Biochemist: Which surface of the target does the binder cover? The target is a DUF5615 domain-containing protein from Actinomycetota, possibly a single domain of it, and the design is a 73-residue minibinder.

Target: MKLLLDEMLSPVIARELRKRGHDVESVAGNPGREAMSDPEVLVFARTEHRAIVTNNLRDYRPLHNEAIVPGGNGHFGMIFIPGSYRRTRADTGRIIAALEAILAKQPGETDLINGETWL

Starting design: SLEELEAALRQRLRERDRAAQQLDDDPDPNDDPDVDPDTPEGRQRFERYEQRERDYQKAAQAFQKAWRALQAA

In silico complex, binder last:
């Protein structure tokens, strides 16, 4: 499964996961992506066959709902980070470990298609 | 039957939407500068929000199962 981290997540997470052999990109720290709206992030992720990783359920839940109706465009998955992960700046390591666990359970590009899961 | 699967899906959708509304109505304590997670009050605030997140997760999982069952029928 390929991942796209939204703009609120540190690009360090993507860089570390790439060092571990995973296909992970980030919105943050990438010129040309940083100004994308949430709908544009969804289109970009769909074009590249990436599941979206975000801590912003409020903004992404409506986009998920619209994508999965009959006739909707779909998506390759959404992974939500619960509020407990944002209490400290030291959570980067916990997020990396939890994402690796999901990637181990969900190795195929379509394993989380049109679905949602949580760290 | 297909009718039973569709009724179950509609039921799970209502439950998910209710859980989502409860979560949306409770401001995320990570965004509130007055909430300190190192105080008893702050911890209680985070615990309540996290329980609403878990409630939504369970409802979303139930909806996803119903959706997949209908698609497989």
């Amino acid at each position: 499964m390929k991942l796209l981290l939204d703009e609120m997540l540190s690009p360090v997470i993507a860089r570390e996961l790439r060092k571990r052999g995973h296909d992970v990109e980030s919105v943050a720290g990438n010129p040309g992506r940083e100004a994308m709206s949430d709908p544009e992030v969804l289109v970009f992720a769909r074009t590249e066959h990436r599941a979206i990783v975000t801590n912003n359920l409020r903004d992404y839940r409506p986009l998920h709902n619209e994508a999965i109706v009959p006739g909707g465009n779909g998506h390759f998955g959404m992974i939500f980070i619960p509020g407990s992960y944002r209490r400290t700046r030291a959570d980067t390591g916990r997020i990396i470990a939890a994402l690796e666990a999901i990637l181990a359970k969900q190795p195929g590009e379509t394993d989380l298609i049109n679905g949602e899961t949580w760290l | 039957s297909l009718e039973e699967l569709e009724a179950a899906l509609r039921q799970r959708l209502r439950e998910r939407d209710r859980a989502a509304q409860q979560l949306d109505d409770d401001p995320d304590p990570n965004d509130d500068p007055d909430v300190d997670p190192d105080t008893p009050e702050g911890r209680q605030r985070f615990e309540r929000y996290e329980q609403r997140e878990r409630d939504y997760q369970k409802a979303a999982q139930a909806f996803q199962k119903a959706w997949r069952a209908l698609q497989a029928a």

Structural biologist: It covers a patch of helix, strand and loop, where hydrophobic side chains lie among arginines. The binder's first helix meets target Arg61 and Asn65, its loop reaches target Gly83 and Arg86, and its second helix crosses target Pro82, Trp118, Glu116 and Ile68. All structures and outcomes here are computed predictions, so real binding could differ.

Biochemist: What happens in the first trial, Ala60Ile?

Structural biologist: The modelled interaction gets weaker. Binder Ala60, on the second helix, rests against target Glu116, and with isoleucine the binder cannot be placed reliably. A branched side chain may be awkward to fit here. The starting design remains the current lead.

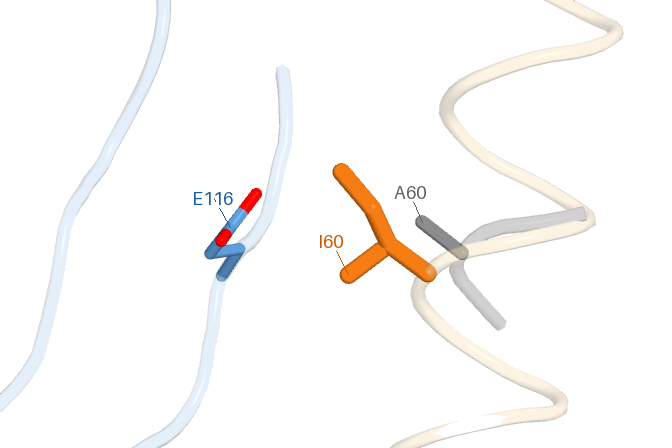
Ala60Ile beside target Glu116, with the old side chain gray, the new one orange and target residues blue. These views use one predicted model apiece and draw its polar contacts as dashes; only those that persist from model to model count as bonds in the text.

Biochemist: And Arg16Val, Asp17Glu and Asp24Tyr together, in the binder's first helix?

Structural biologist: The modelled interface improves, and all three carry forward. Position 16 trades a hydrogen bond to target Asn65 for packing against target Arg61, while position 17 has no steady partner before or after. Position 24 gives up its salt bridge to Arg61 and lays a ring against target Leu57 and Arg58. Elsewhere, binder Tyr56 gains a hydrogen bond to Arg61, binder Ala20 loses touch with it, and binder Trp67 reaches target Ile68 and Asn114. Added packing may outweigh the lost polar contacts, but this trial cannot divide the credit.

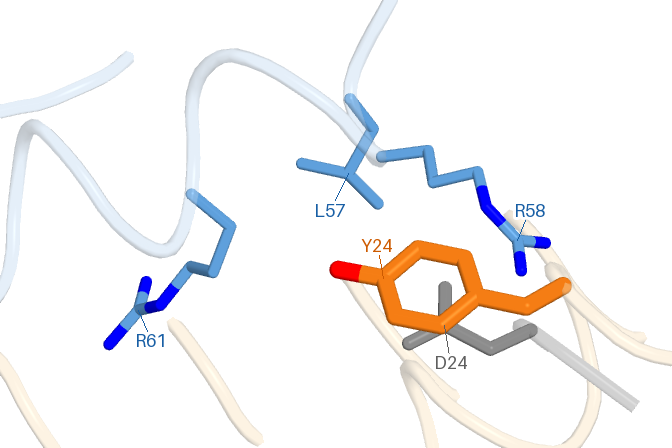
Asp24Tyr with target Leu57, Arg58 and Arg61.

Biochemist: What about Leu23Phe, on the same helix?

Structural biologist: The modelled interface deteriorates, so leucine stays. It only grazes target Leu57, whereas phenylalanine packs against it. That closer contact does not explain the result.

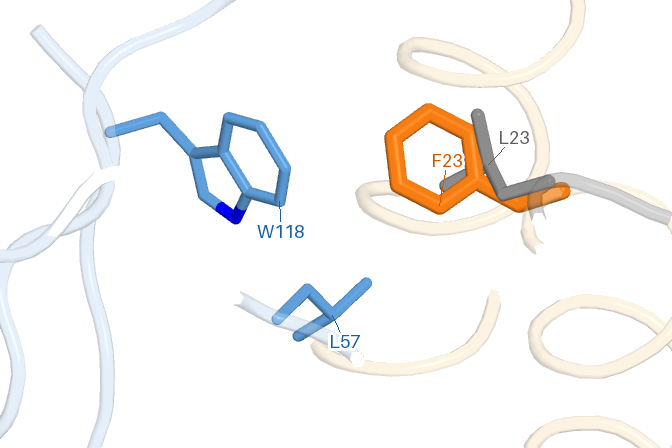
Leu23Phe with target Leu57 and Trp118.

Biochemist: How does Asn30Trp fare in the loop?

Structural biologist: It makes the modelled interaction far weaker and is dropped. Asparagine hydrogen-bonds to the backbone of target Gly83 and leans on target Arg86. Tryptophan leaves no dependable binding arrangement, perhaps because its bulky ring cannot reproduce the small amide's bond.

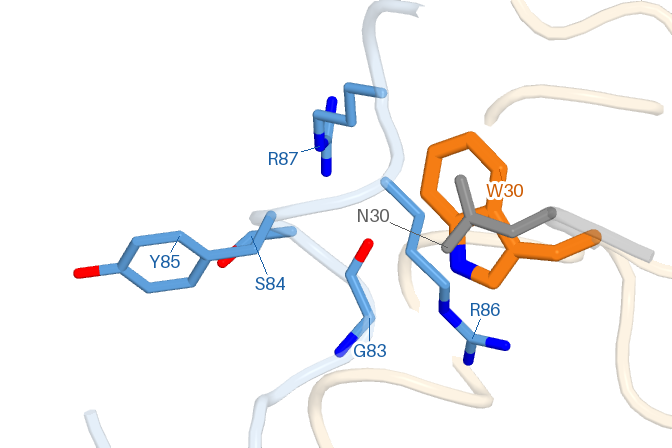
Asn30Trp with target Gly83 through Arg87.

Biochemist: And Glu53Gln, on the second helix?

Structural biologist: The modelled interface deteriorates sharply. Glutamate lies against target Pro82 and Trp118 and hydrogen-bonds to the backbone of target Gly83. With glutamine, the binder's placement becomes uncertain. The two are similar in size, suggesting that the charged carboxylate, a better hydrogen-bond acceptor, matters. Glutamate stays.

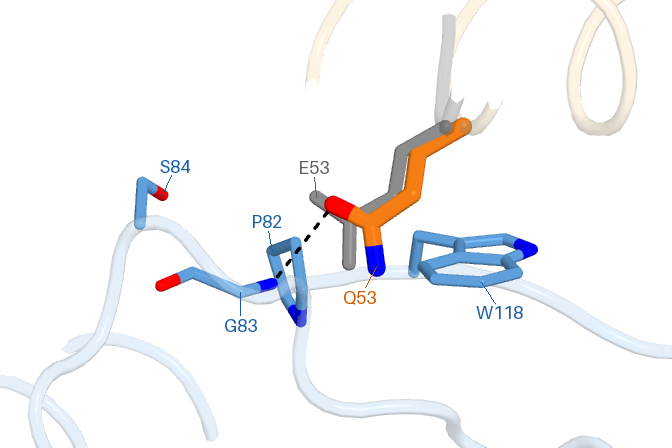
Glu53Gln with target Pro82, Gly83, Ser84 and Trp118.

Biochemist: What does Leu23Arg do?

Structural biologist: The modelled interaction gets much weaker, and the mutation is discarded. Leucine's contact with target Leu57 is marginal, yet arginine yields no credible complex. Its charge may be unwelcome near target Arg58, though that would not explain the setback with phenylalanine.

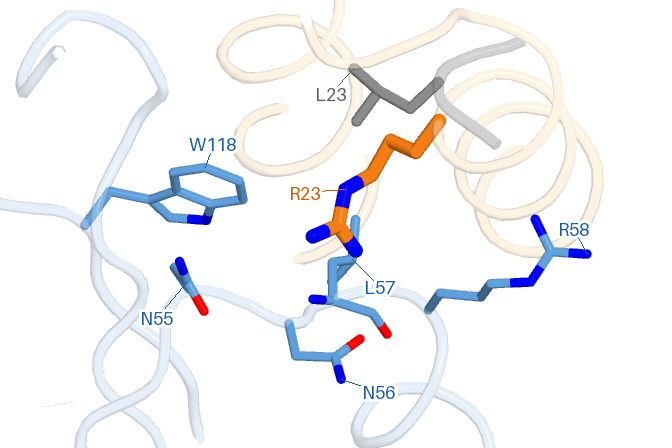
Leu23Arg overlaid on the earlier design's pose, with target residues including Leu57, Arg58 and Trp118.

Biochemist: What comes of Gln57Phe, on the second helix?

Structural biologist: A large deterioration of the modelled interface, so glutamine is kept. It rests on target Trp118. Aromatic rings often pair well, but this variant finds no convincing placement, possibly because a rigid ring cannot adjust as a flexible chain can.

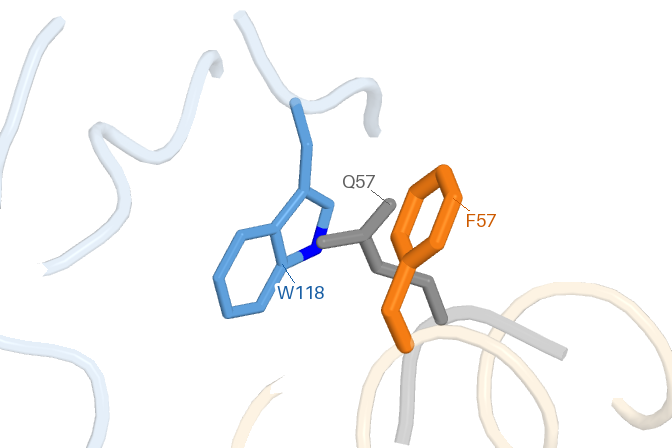
Gln57Phe beside target Trp118.

Biochemist: Suppose Val16Thr, Gln57Arg and Phe63Tyr come together?

Structural biologist: The modelled interaction is about as strong as before, and the current lead stands. Each position keeps its target partner: 16 against Arg61, 57 against Trp118 and 63 against Ile68. Similar shapes at 16 and 63, and a flexible chain at 57, plausibly preserve the packing.

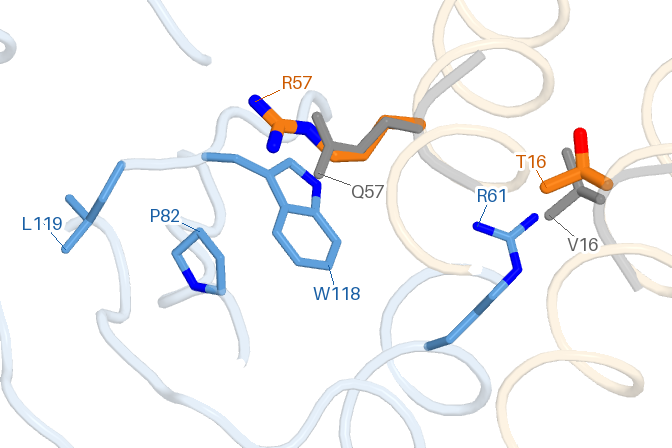
Gln57Arg and Val16Thr with target Arg61, Pro82, Trp118 and Leu119.

Biochemist: How about Phe46Trp, early in the second helix?

Structural biologist: The modelled interaction gets stronger, and this becomes the current lead. Phenylalanine by now only brushes target Gly83 and Arg86, while tryptophan packs against target Gly83, Ser84 and Arg87. The larger ring seems to span a gap. Binder Tyr24 also gains a backbone hydrogen bond to target Arg58, and binder Gln64 meets target Gly115, although binder Val16 eases away from target Arg61.

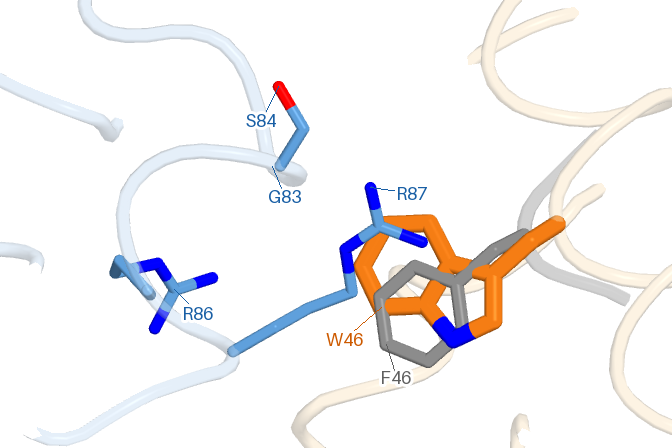
Phe46Trp with target Gly83, Ser84, Arg86 and Arg87.

Biochemist: What if Tyr24Asp restores the original residue?

Structural biologist: The modelled interface deteriorates greatly. Tyrosine covers target Leu57 and Arg58, and with aspartate the binder has no reliable position. Since this isolates one of the earlier three mutations, it suggests that the current lead depends on the ring's packing, although aspartate makes a salt bridge in the starting design. Tyrosine stays.

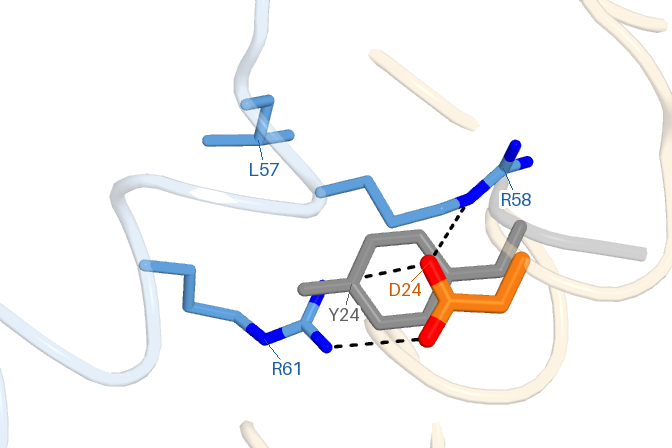
Tyr24Asp with target Leu57, Arg58 and Arg61.

Biochemist: And the trial combining Val16Asp, Glu53Tyr and Tyr56Asp?

Structural biologist: The modelled interaction becomes far weaker, and none is kept. Binder Val16 only skims target Arg61, but binder Glu53 holds the target's Gly83 backbone. Binder Tyr56 packs against target Leu57, Glu116 and Trp118 and hydrogen-bonds to target Arg61 and Glu116. No trustworthy complex emerges once they are replaced, and the blame cannot be assigned from this trial.

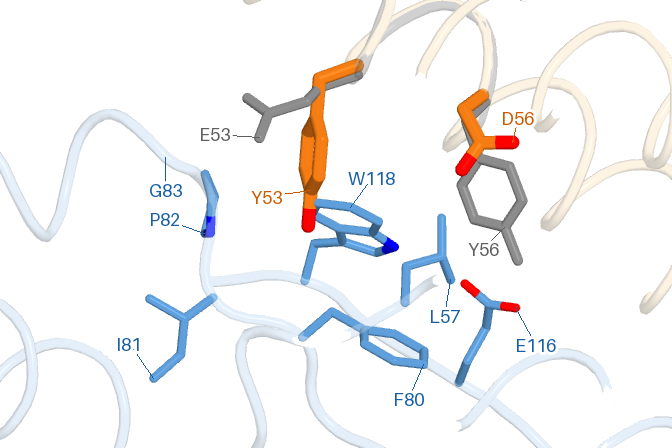
Glu53Tyr and Tyr56Asp overlaid on the earlier design's pose, with target residues including Leu57, Pro82, Gly83, Glu116 and Trp118.

Biochemist: What does Glu53Phe do alone?

Structural biologist: It greatly weakens the modelled interaction and is set aside. A ring could in principle lie against target Pro82 and Trp118, but it cannot take over glutamate's hydrogen bond to target Gly83. That may be why the binder's placement is unresolved.

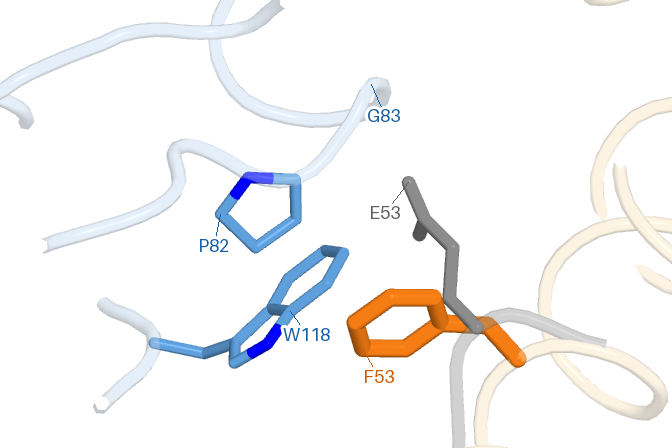
Glu53Phe overlaid on the earlier design's pose, with target Pro82, Gly83 and Trp118.

Biochemist: How do Asn30Glu, Tyr56Ile and Ala60Ile fare together?

Structural biologist: The modelled interface deteriorates severely, leaving the current lead in place. Binder Glu30 forms a salt bridge with target Arg86 but lacks asparagine's bond to target Gly83. Binder Ile56 retains only target Leu57, and binder Ile60 touches target Arg61 as well as Glu116. The whole binder shifts, bringing its Glu50 onto target Gly83 and Ser84 and losing packing at target Asn114 and Gly115. The new contacts apparently cannot replace the old, though no single mutation can be blamed.

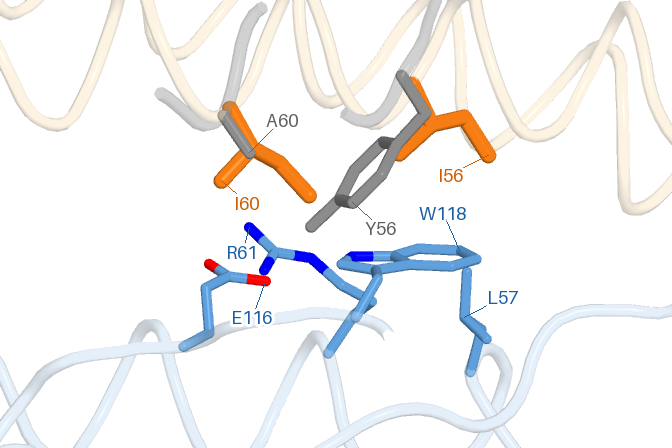
Tyr56Ile and Ala60Ile with target Leu57, Arg61, Glu116 and Trp118.

Biochemist: And Glu53Arg?

Structural biologist: The modelled interaction is much weaker, with no settled position for the binder, so glutamate remains. Arginine reverses the charge and cannot accept a hydrogen bond from target Gly83. Every replacement tried here fits a need for the carboxylate.

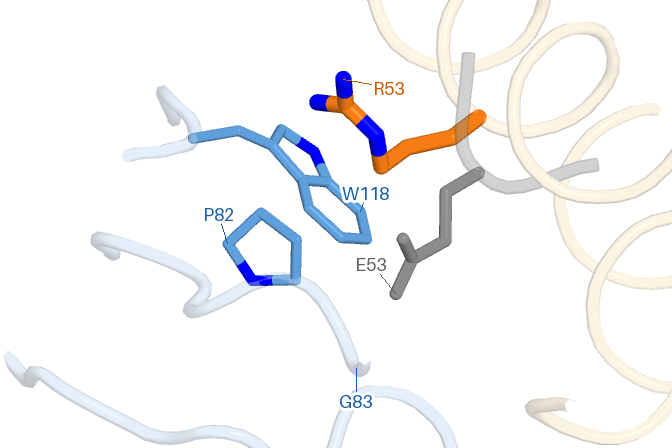
Glu53Arg with target Pro82, Gly83 and Trp118.

Biochemist: Back in the loop, what about Asp31Asn?

Structural biologist: The modelled interface is essentially unchanged, and the mutation is not adopted. Aspartate makes only glancing contact with target Arg86, and asparagine has no steady partner, so this charge seems to contribute little in the current lead.

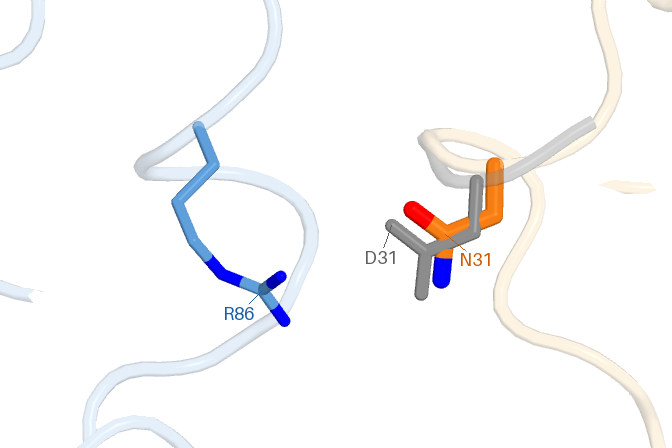
Asp31Asn near target Arg86.

Biochemist: How does Tyr56Asp do by itself?

Structural biologist: The modelled interaction gets far weaker, and tyrosine is retained. With aspartate, no clear binding arrangement appears. The short acid probably cannot replace the ring's packing on target Leu57 and Trp118, and it may repel target Glu116, to which tyrosine hydrogen-bonds.

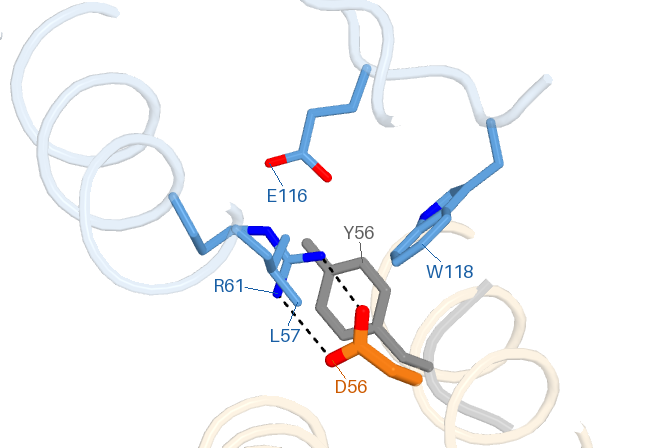
Tyr56Asp with target Leu57, Arg61, Glu116 and Trp118.

Biochemist: What follows from Gln64Arg, on the second helix?

Structural biologist: The modelled interface deteriorates steeply, so glutamine stays. It fits against target Gly115 and Glu116 and hydrogen-bonds to the latter's backbone. Arginine leaves the complex ill-defined despite that nearby acid, perhaps because it is too long to preserve the backbone bond.

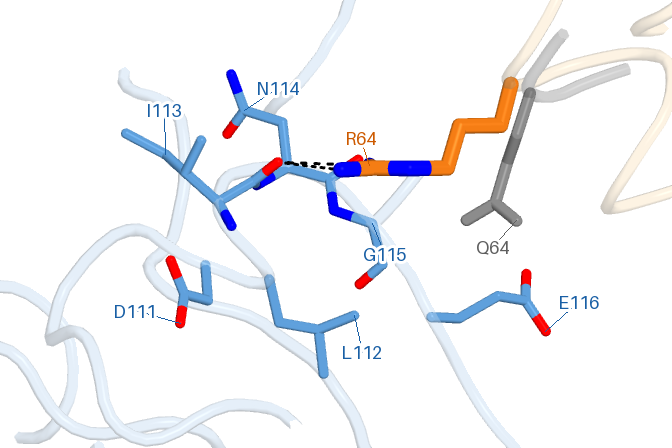
Gln64Arg with target Asp111 through Glu116.

Biochemist: And Leu13Phe, on the first helix?

Structural biologist: This strengthens the modelled interaction and joins the current lead. Leucine has no lasting target contact, while phenylalanine reaches target Asn65, and binder Val16 settles back against target Arg61. The ring probably extends the packed edge of the interface.

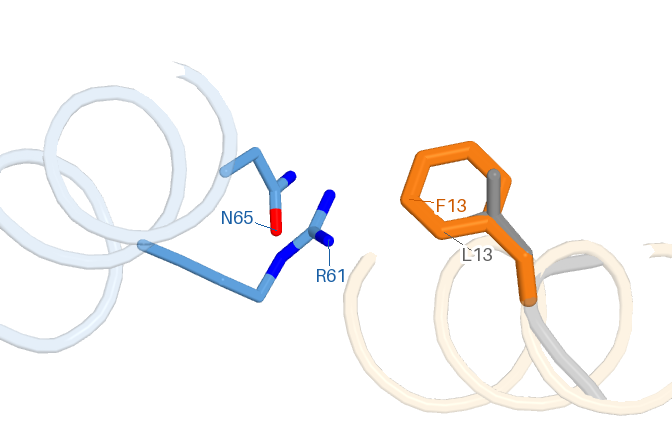
Leu13Phe with target Arg61 and Asn65.

Biochemist: What about Trp67Tyr, late in the second helix?

Structural biologist: The modelled interface improves, and tyrosine is kept. Both rings lie against target Ile68 and Asn114, but tyrosine also hydrogen-bonds to Asn114. Adding a polar contact while keeping the packing is the likely benefit.

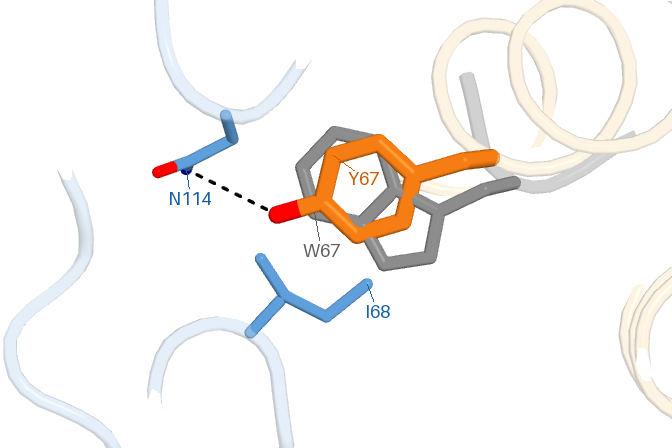
Trp67Tyr with target Ile68 and Asn114.

Biochemist: Which design comes out best overall?

Structural biologist: The one carrying Leu13Phe, Arg16Val, Asp17Glu, Asp24Tyr, Phe46Trp and Trp67Tyr. Its modelled interaction is far stronger than the starting design's, and its interface is predicted with confidence. In this complex, binder Glu17 also forms a salt bridge with target Arg61 and a hydrogen bond to target Asn65, while binder Asp28 and Asp31 pair with target Arg86.

Final design: SLEELEAALRQRFREVERAAQQLYDDPDPNDDPDVDPDTPEGRQRWERYEQRERDYQKAAQAFQKAYRALQAA

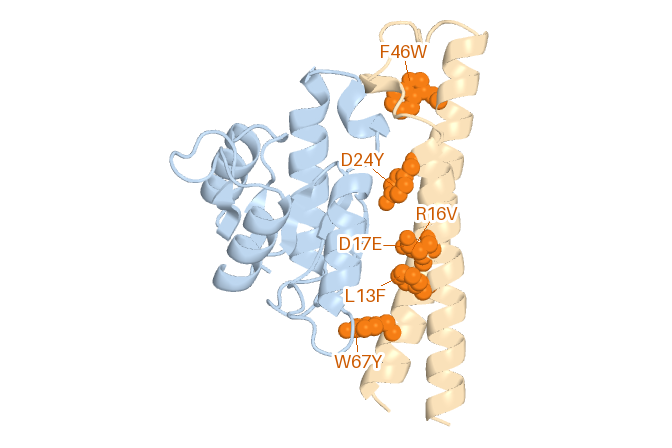
The whole final complex, with the target pale blue, the binder pale orange and side chains that differ from the start as orange spheres.

Biochemist: So what does this target want from a binder?

Structural biologist: The predictions favor aromatic packing around precise hydrogen bonds to the target's backbone. Binder Glu53 and Asn30 hold the backbone of target Gly83, and binder Gln64 holds that of target Glu116. Between them, binder Tyr56 combines a ring against target Leu57 and Trp118 with hydrogen bonds to target Arg61 and Glu116.

Around that core, they favor binder Tyr24 on target Leu57 and Arg58, binder Trp46 on target Gly83, Ser84 and Arg87, binder Phe13 on target Asn65, and binder Tyr67 on target Ile68 and Asn114. They also lean toward leucine at binder position 23, a flexible chain at 57 and a small one at 60. They disfavor replacing the backbone-bonding residues, even with a near match at 53, or swapping the tyrosines at 24 and 56 for aspartate. Extra bulk helps only in particular places, and is best avoided as a ring at 23, 30, 53 or 57.